The target was hemerythrin from Pseudomonadota.

Target sequence: MTSTAKKSNQQTESGKPQEATKLLRADHKLVSTLFAQYESSRSKEKRKALVEQICQELTIHAQIEEEVFYPKVQEALKDHELVPEAKVEHETLKHLIAQLDVGEPGEEEFDAKVKVLSEYVKHHVREEQTEIFPKVQSSKLDLQELGAELAQRKEELMEQSGKK

Starting nanobody, numbered sequentially along its chain: EVQLVESGGGVVQPGGSLRLSCAASGFESSIYFDYWYRQAAGIERELIATIVTSDTLAYVDSVKGRFTISRDNSENTMYLQMNSLRAEDTGLYYCAREDPSGGIKKYWGQGTLVTVSS

In silico complex, binder last:
Amino acid sequence: MTSTAKKSNQQTESGKPQEATKLLRADHKLVSTLFAQYESSRSKEKRKALVEQICQELTIHAQIEEEVFYPKVQEALKDHELVPEAKVEHETLKHLIAQLDVGEPGEEEFDAKVKVLSEYVKHHVREEQTEIFPKVQSSKLDLQELGAELAQRKEELMEQSGKK
Amino acid sequence: EVQLVESGGGVVQPGGSLRLSCAASGFESSIYFDYWYRQAAGIERELIATIVTSDTLAYVDSVKGRFTISRDNSENTMYLQMNSLRAEDTGLYYCAREDPSGGIKKYWGQGTLVTVSS
């Protein structure tokens, strides 16, 4: 029995599935907003909570892409370049996230690692939005159905991470 | 004035090793995302390895365990150690660098040729 499923962002998915690329863009926007809040906060406690949320959001986002989005995209586009590159970038993101398990906001090395993560996320998001999403939107994929699958999987992962 | 120059390519037998170097000059930022790509004849350029920090690096599956990317920031040089080379590793090898802080621009070297043949 799950004790909590409360989402941490101010804007929920409203319970209505969006098409796949819009759902993923919303994830990108949330993370960008969280990084901006991290940069503007002076509170170590708030910064620590923001980093934990950022890392959770990124982990779930990468997992739904790897399990649901990328396989469908790779098959539909017969892609040999973009999905493999995105997976390498996900592996890099996972390494960066793991490095934030050590240290605290305010420490010079920790703050530098957050900055590197923020810049790498911007890089990865830009590549997806400019290279992958346009090809997906011009494909025969049913983006509404794919969006529903992504939303379902995302909800499952959020319930799993919320168990305490 | 920014420049990336690859070196170290050559002809090698299957199972052999090569070490590629990428010398960077003219870059003034503190954060860079660095890459090795390769391109076989008639095929699109493919990413093979990336390095963000000395502890943050990744590879495509086809080269994992055989290739090692590294970077020496004091020498402004990135490396690709290639071991257990195979015929399918033949191609033109490029380094690339992205400066995410300044307009999201990726810079490319001219390439160094690696030929794996018996």

All structures and binding outcomes described here were computed by a predictive model, and none was measured.

## Trial 1: position 104

The mutation I to S at position 104, in CDR3, was predicted to be harmless but no help, and the starting design remained the incumbent. I104 had rested against the target's R126, which the small, polar serine only grazed. Elsewhere, the binder's V60 gained a contact with target V88. Either the isoleucine contributed little, or the new contact made up for its loss.

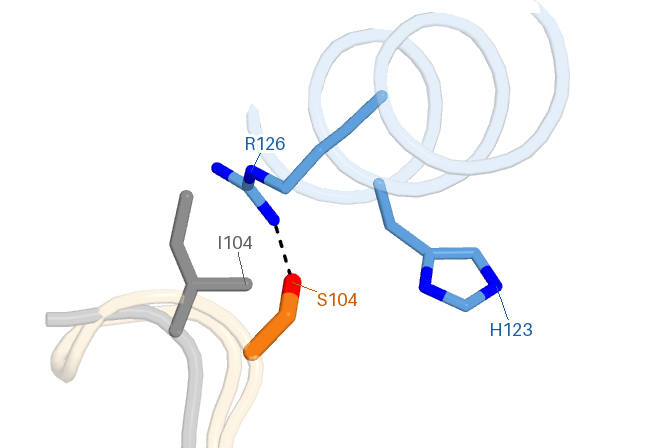
I to S at position 104, with the old side chain in gray, the new one in orange, and target H123 and R126 in blue. Only one of the repeated predictions is pictured each time, with dashes for its possible hydrogen bonds; the discussion ignores those that don't recur across predictions.

## Trial 2: position 59

Changing Y to E at position 59, in CDR2, underperformed in silico and was dropped. Y59 had only brushed target V88 and E91, yet the variant could not be placed reliably on the target. A new negative charge near E91 may have been repelled, or the tyrosine ring may have supported the binder's own structure.

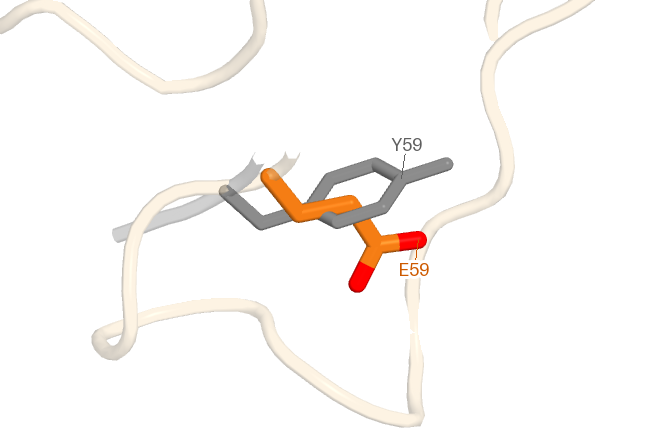
Y to E at position 59, laid onto the earlier design's pose, with no target residue close enough to draw.

## Trial 3: position 100

In CDR3, P to E at position 100 was predicted to be harmful, so proline stayed. P100 had lain against target E119, and the variant had no dependable binding geometry. Glutamate probably brought two negative charges together, and removing proline's rigid ring may also have loosened the loop.

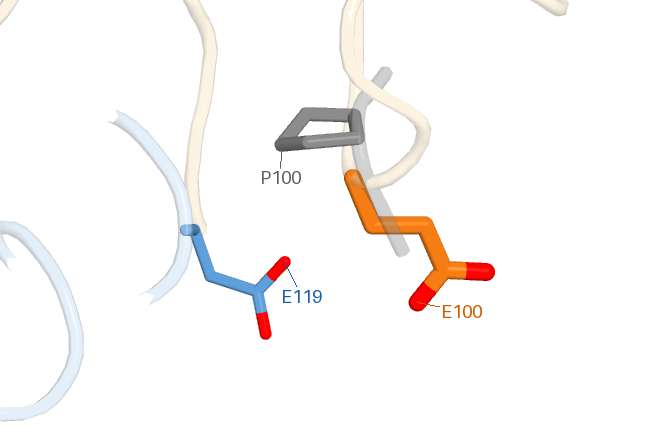
P to E at position 100, laid onto the earlier design's pose beside target E119.

## Trial 4: position 56

The variant with T to I at position 56, in CDR2, underperformed the incumbent in silico and was set aside. T56 had touched target T92 and L96 and formed a hydrogen bond with target Q99. With isoleucine, the binder's placement became uncertain. Isoleucine is branched like threonine but longer and without a hydroxyl, and its extra bulk may have fitted poorly against this helix.

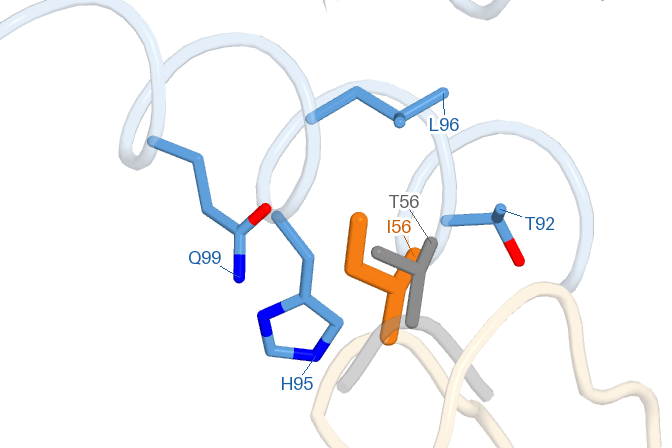
T to I at position 56, with target T92, H95, L96 and Q99.

## Trial 5: position 52

Mutating V to F at position 52, also in CDR2, was predicted to be harmful, and valine was retained. V52 had sat against the ring of target Y120, whereas the variant gave no trustworthy complex. Both side chains are hydrophobic, so the likely difficulty was fitting a phenyl ring into a space suited to valine.

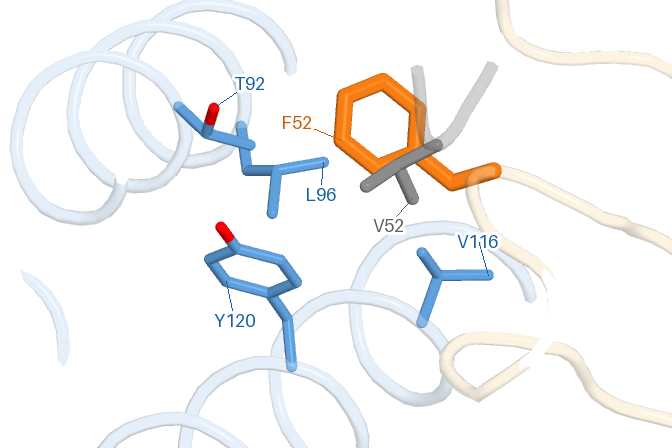
V to F at position 52, with target T92, L96, V116 and Y120.

## Trial 6: positions 56 and 104

This trial combined T to I at position 56 with I to L at position 104, and the pair underperformed in silico. Neither was kept. In the incumbent, T56 met target T92, L96 and Q99, and I104 met target R126; the variant's contacts could not be assigned with confidence. Isoleucine at 56 had already been unfavorable alone and could account for the result, leaving leucine's effect unknown.

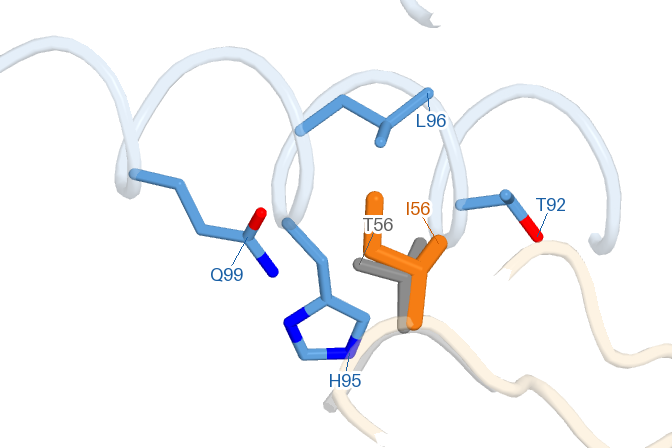
T to I at position 56, laid onto the earlier design's pose, with target T92, H95, L96 and Q99.

## Trial 7: positions 98 and 102

Two CDR3 mutations, E to V at position 98 and G to R at position 102, together outperformed the starting design in silico by a wide margin. Both were carried into the new incumbent.

E98 had leaned on target H123 and hydrogen bonded to it, but its charge lay close to that of target E127. V98 made only glancing contact with H123. Neither glycine nor arginine at 102 touched the target consistently. Elsewhere, binder Y35 gained a hydrogen bond to target E89, and binder K106 formed a salt bridge with target E127.

Removing the glutamate plausibly relieved repulsion and let E127 pair with the lysine, while arginine may have added longer-range attraction to this acidic surface. Neither mutation was tried alone, so the credit belonged to the pair.

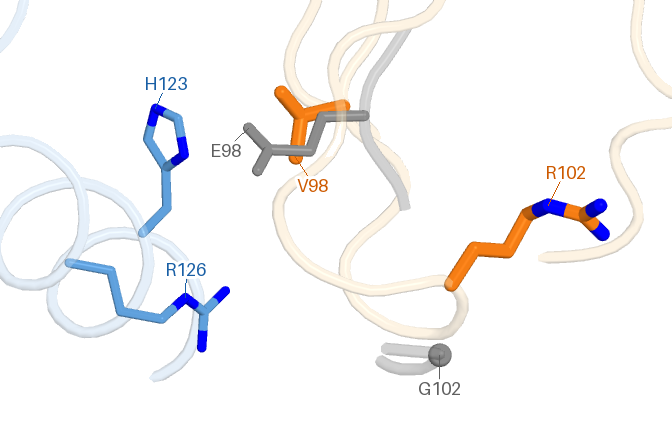
E to V at position 98 and G to R at position 102, with target H123 and R126.

## Trial 8: position 57

L to T at position 57, in CDR2, was predicted to be helpful and became part of the incumbent. Both residues made a backbone hydrogen bond to target H95, so the contacts did not explain the gain. The smaller, more polar threonine may simply have suited the local backbone or its exposure to water.

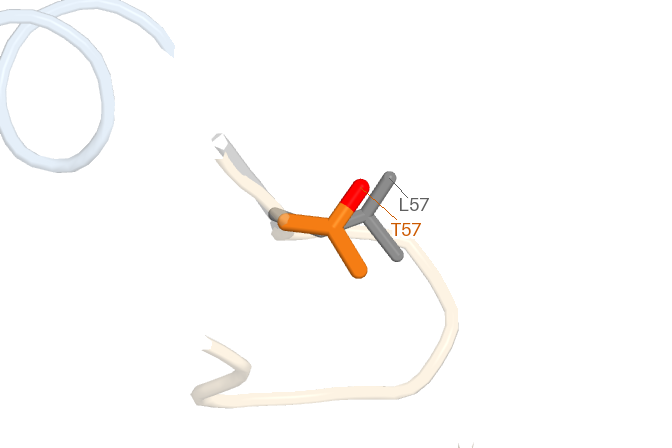
L to T at position 57, with no target residue near enough to draw.

## Trial 9: position 58

With A to H at position 58, in CDR2, the design underperformed badly in silico, and alanine stayed. A58 had fitted against target E91. Histidine touched both V88 and E91 on the target, but the salt bridge from the binder's framework residue K64 to E91 disappeared. The bulky ring probably disturbed that pairing, which seemed to be worth more than the added contact.

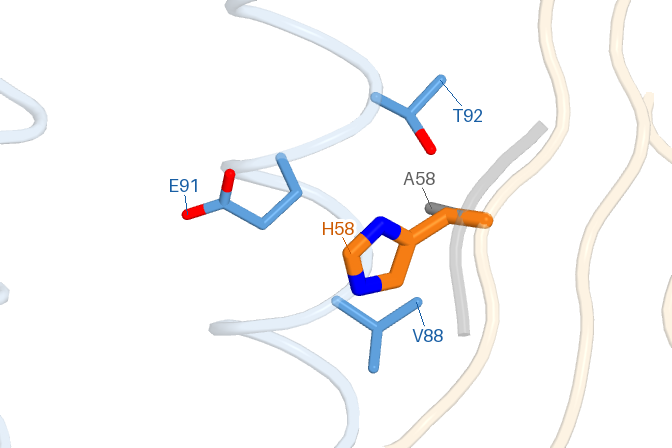
A to H at position 58, with target V88, E91 and T92.

## Trial 10: position 33

The CDR1 mutation F to L at position 33 was predicted to be very harmful and was discarded. F33 had spanned target E119, Y120 and H123, whereas leucine reached only Y120. Binder A58 also traded its contact with target E91 for one with V88, suggesting a shift in how the binder sat. Leucine preserved hydrophobicity but apparently could not replace the broad, flat face of the ring.

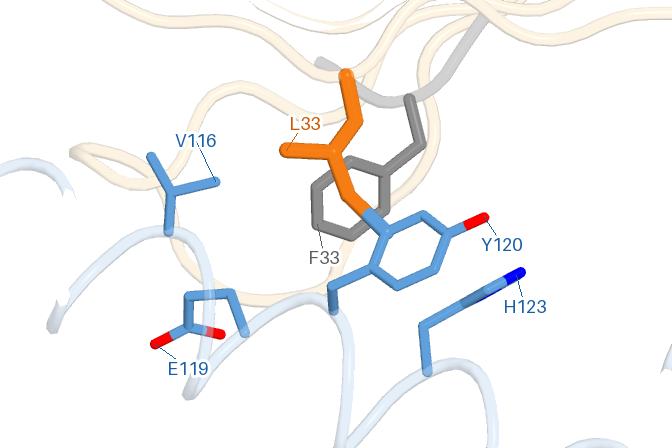
F to L at position 33, with target V116, E119, Y120 and H123.

## Trial 11: position 33

Changing F to Y at position 33 underperformed by a large margin in silico, leaving the incumbent in place. The fit of F33 against target E119, Y120 and H123 gave way to an unreliable placement of the binder. Tyrosine adds only a hydroxyl, so there may have been neither room nor a hydrogen bonding partner at the ring's tip.

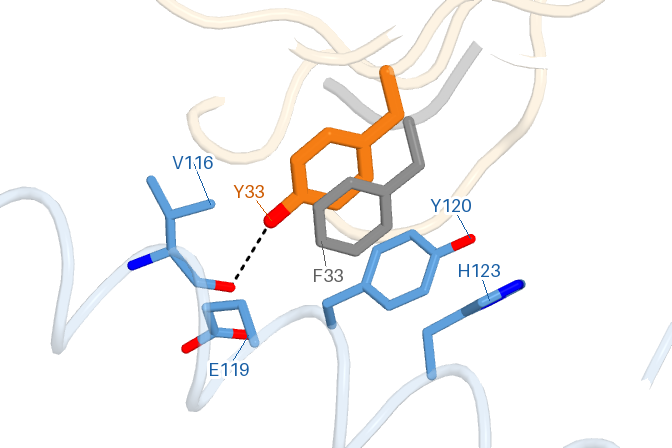
F to Y at position 33, beside target V116, E119, Y120 and H123.

## Trial 12: position 33

F to Q at position 33 was predicted to be strongly harmful and was not adopted. No convincing arrangement replaced the ring's contacts with target E119, Y120 and H123. Although those neighbors have polar groups, a flexible amide was probably a poor substitute for a rigid, nonpolar surface lying across them.

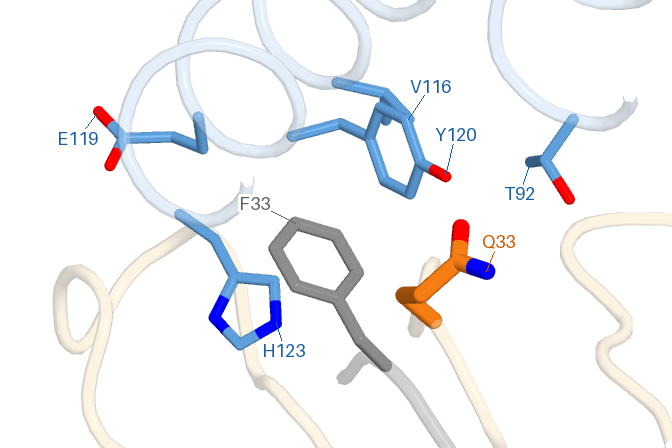
F to Q at position 33, with target T92, V116, E119, Y120 and H123.

## Trial 13: positions 33 and 57

Pairing F to V at position 33 with T to E at position 57 greatly underperformed in silico, and both were dropped. F33 had covered target E119, Y120 and H123, and the backbone of T57 had bonded to target H95. The variant's placement was too uncertain to read. Valine may have left a gap, and glutamate added negative charge facing an acidic target, but their effects could not be separated.

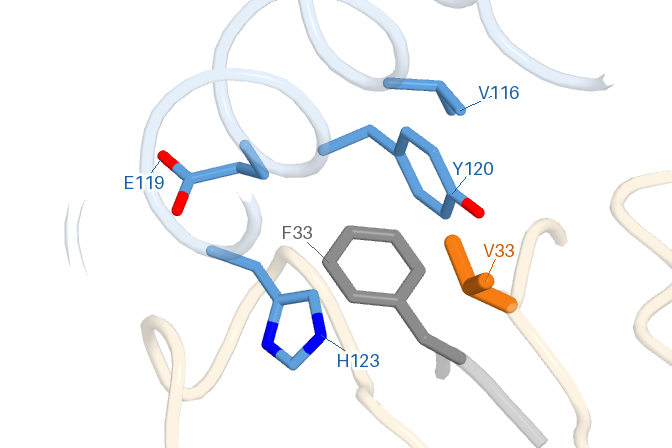
F to V at position 33, with target V116, E119, Y120 and H123.

## Trial 14: positions 55 and 56

Together, D to S at position 55 and T to R at position 56 were predicted to be very harmful, so CDR2 stayed as it was. D55 had only skimmed target Q99, while T56 had hydrogen bonded to it and touched target L96. The variant found no well-defined position on the target. A long, charged arginine may have crowded a site suited to a short side chain, though losing the aspartate could also have mattered.

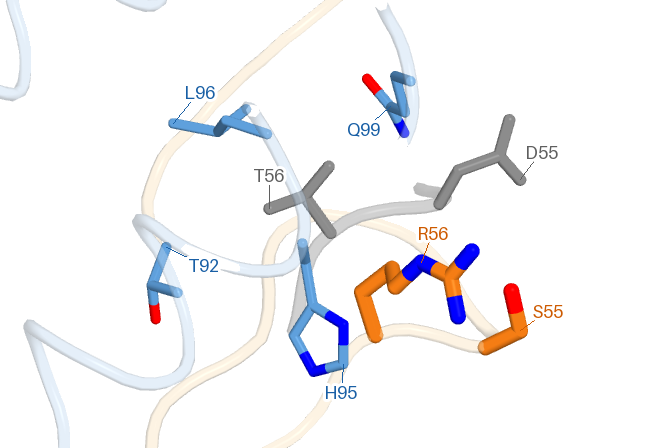
T to R at position 56 and D to S at position 55, with target T92, H95, L96 and Q99.

## Trial 15: position 33

The variant carrying F to W at position 33 underperformed severely in silico, and phenylalanine was retained. Where F33 had nestled against target E119, Y120 and H123, tryptophan yielded no reliable complex. Its fused rings were probably too large. Taken with the other mutations here, this suggested a site selective for phenylalanine's size and shape as well as its nonpolar character.

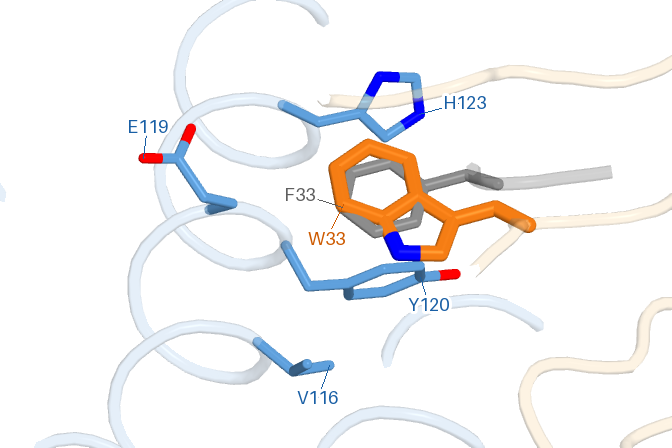
F to W at position 33, alongside target V116, E119, Y120 and H123.

## Trial 16: position 104

I to F at position 104 outperformed the incumbent in silico and was carried forward. Isoleucine had rested on target R126, whereas phenylalanine lay across target E119, K122, H123 and R126. Long charged side chains have nonpolar stems, which together with a histidine ring can offer a good surface for an aromatic group. That broader coverage probably explained the gain, and isoleucine's limited reach fitted the earlier finding that serine could replace it.

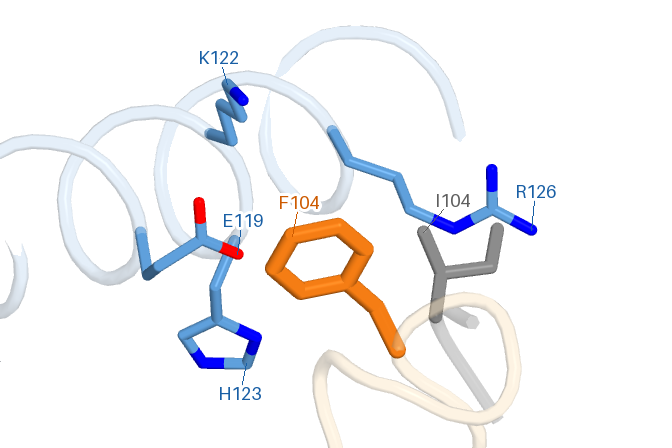
I to F at position 104, with target E119, K122, H123 and R126.

## Trial 17: position 56

Mutating T to V at position 56 was predicted to be harmless, with no clear gain, so the incumbent kept threonine. T56 had touched target L96 and hydrogen bonded to target Q99. Valine gave up that bond and lay against target H95 and L96. Because valine is close to threonine in shape, its tolerance suggested that size mattered more here than the hydroxyl, consistent with the poorer showing of isoleucine.

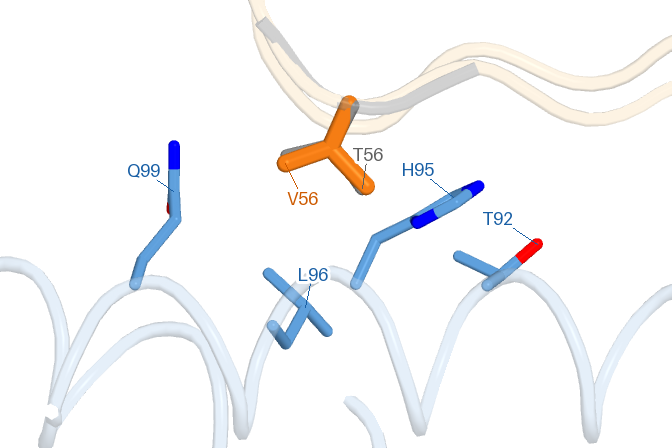
T to V at position 56, with target T92, H95, L96 and Q99.

## The final design and what the predictions favored

The best design came from trial 16 and far outperformed the start in silico, with a confidently predicted interface. It carried L to T at position 57, E to V at position 98, G to R at position 102 and I to F at position 104.

Final sequence: EVQLVESGGGVVQPGGSLRLSCAASGFESSIYFDYWYRQAAGIERELIATIVTSDTTAYVDSVKGRFTISRDNSENTMYLQMNSLRAEDTGLYYCARVDPSRGFKKYWGQGTLVTVSS

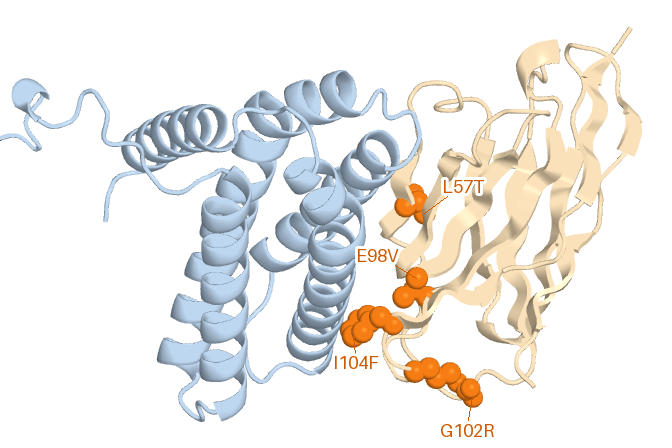
The whole final complex, with the target in pale blue, the binder in pale orange and the side chains that differ from the start as orange spheres.

Along the target helix bearing E119, Y120 and H123, the predictions favored well-fitted nonpolar side chains. Binder F33 tolerated none of the replacements tried, and F104 extended the coverage to target K122 and R126. Compact binder residues surrounded them: V52 against target T92 and Y120, V98 against H123, and P100 against E119. Binder I31 touched target V116 but was never varied.

Along the target helix bearing E91, H95 and L96, the predictions favored small binder residues: threonine or valine at 56, threonine at 57 and alanine at 58. Several unmutated residues also took part in the modelled interface. Binder Y35 hydrogen bonded to target E89 and H123, binder Y37 to target E85, and binder L47 rested on target E85 and V88.

On this acidic face, the predictions also favored complementary charge, with binder K64 paired to target E91 and binder K106 to target E85 and E127. V98 and R102 were supported only as a pair, and binder E44 remained near target E81 as an untested source of possible repulsion. The changes to avoid were glutamate at binder positions 59 and 100, extra bulk at 52, 56 and 58, and above all the loss of phenylalanine at 33.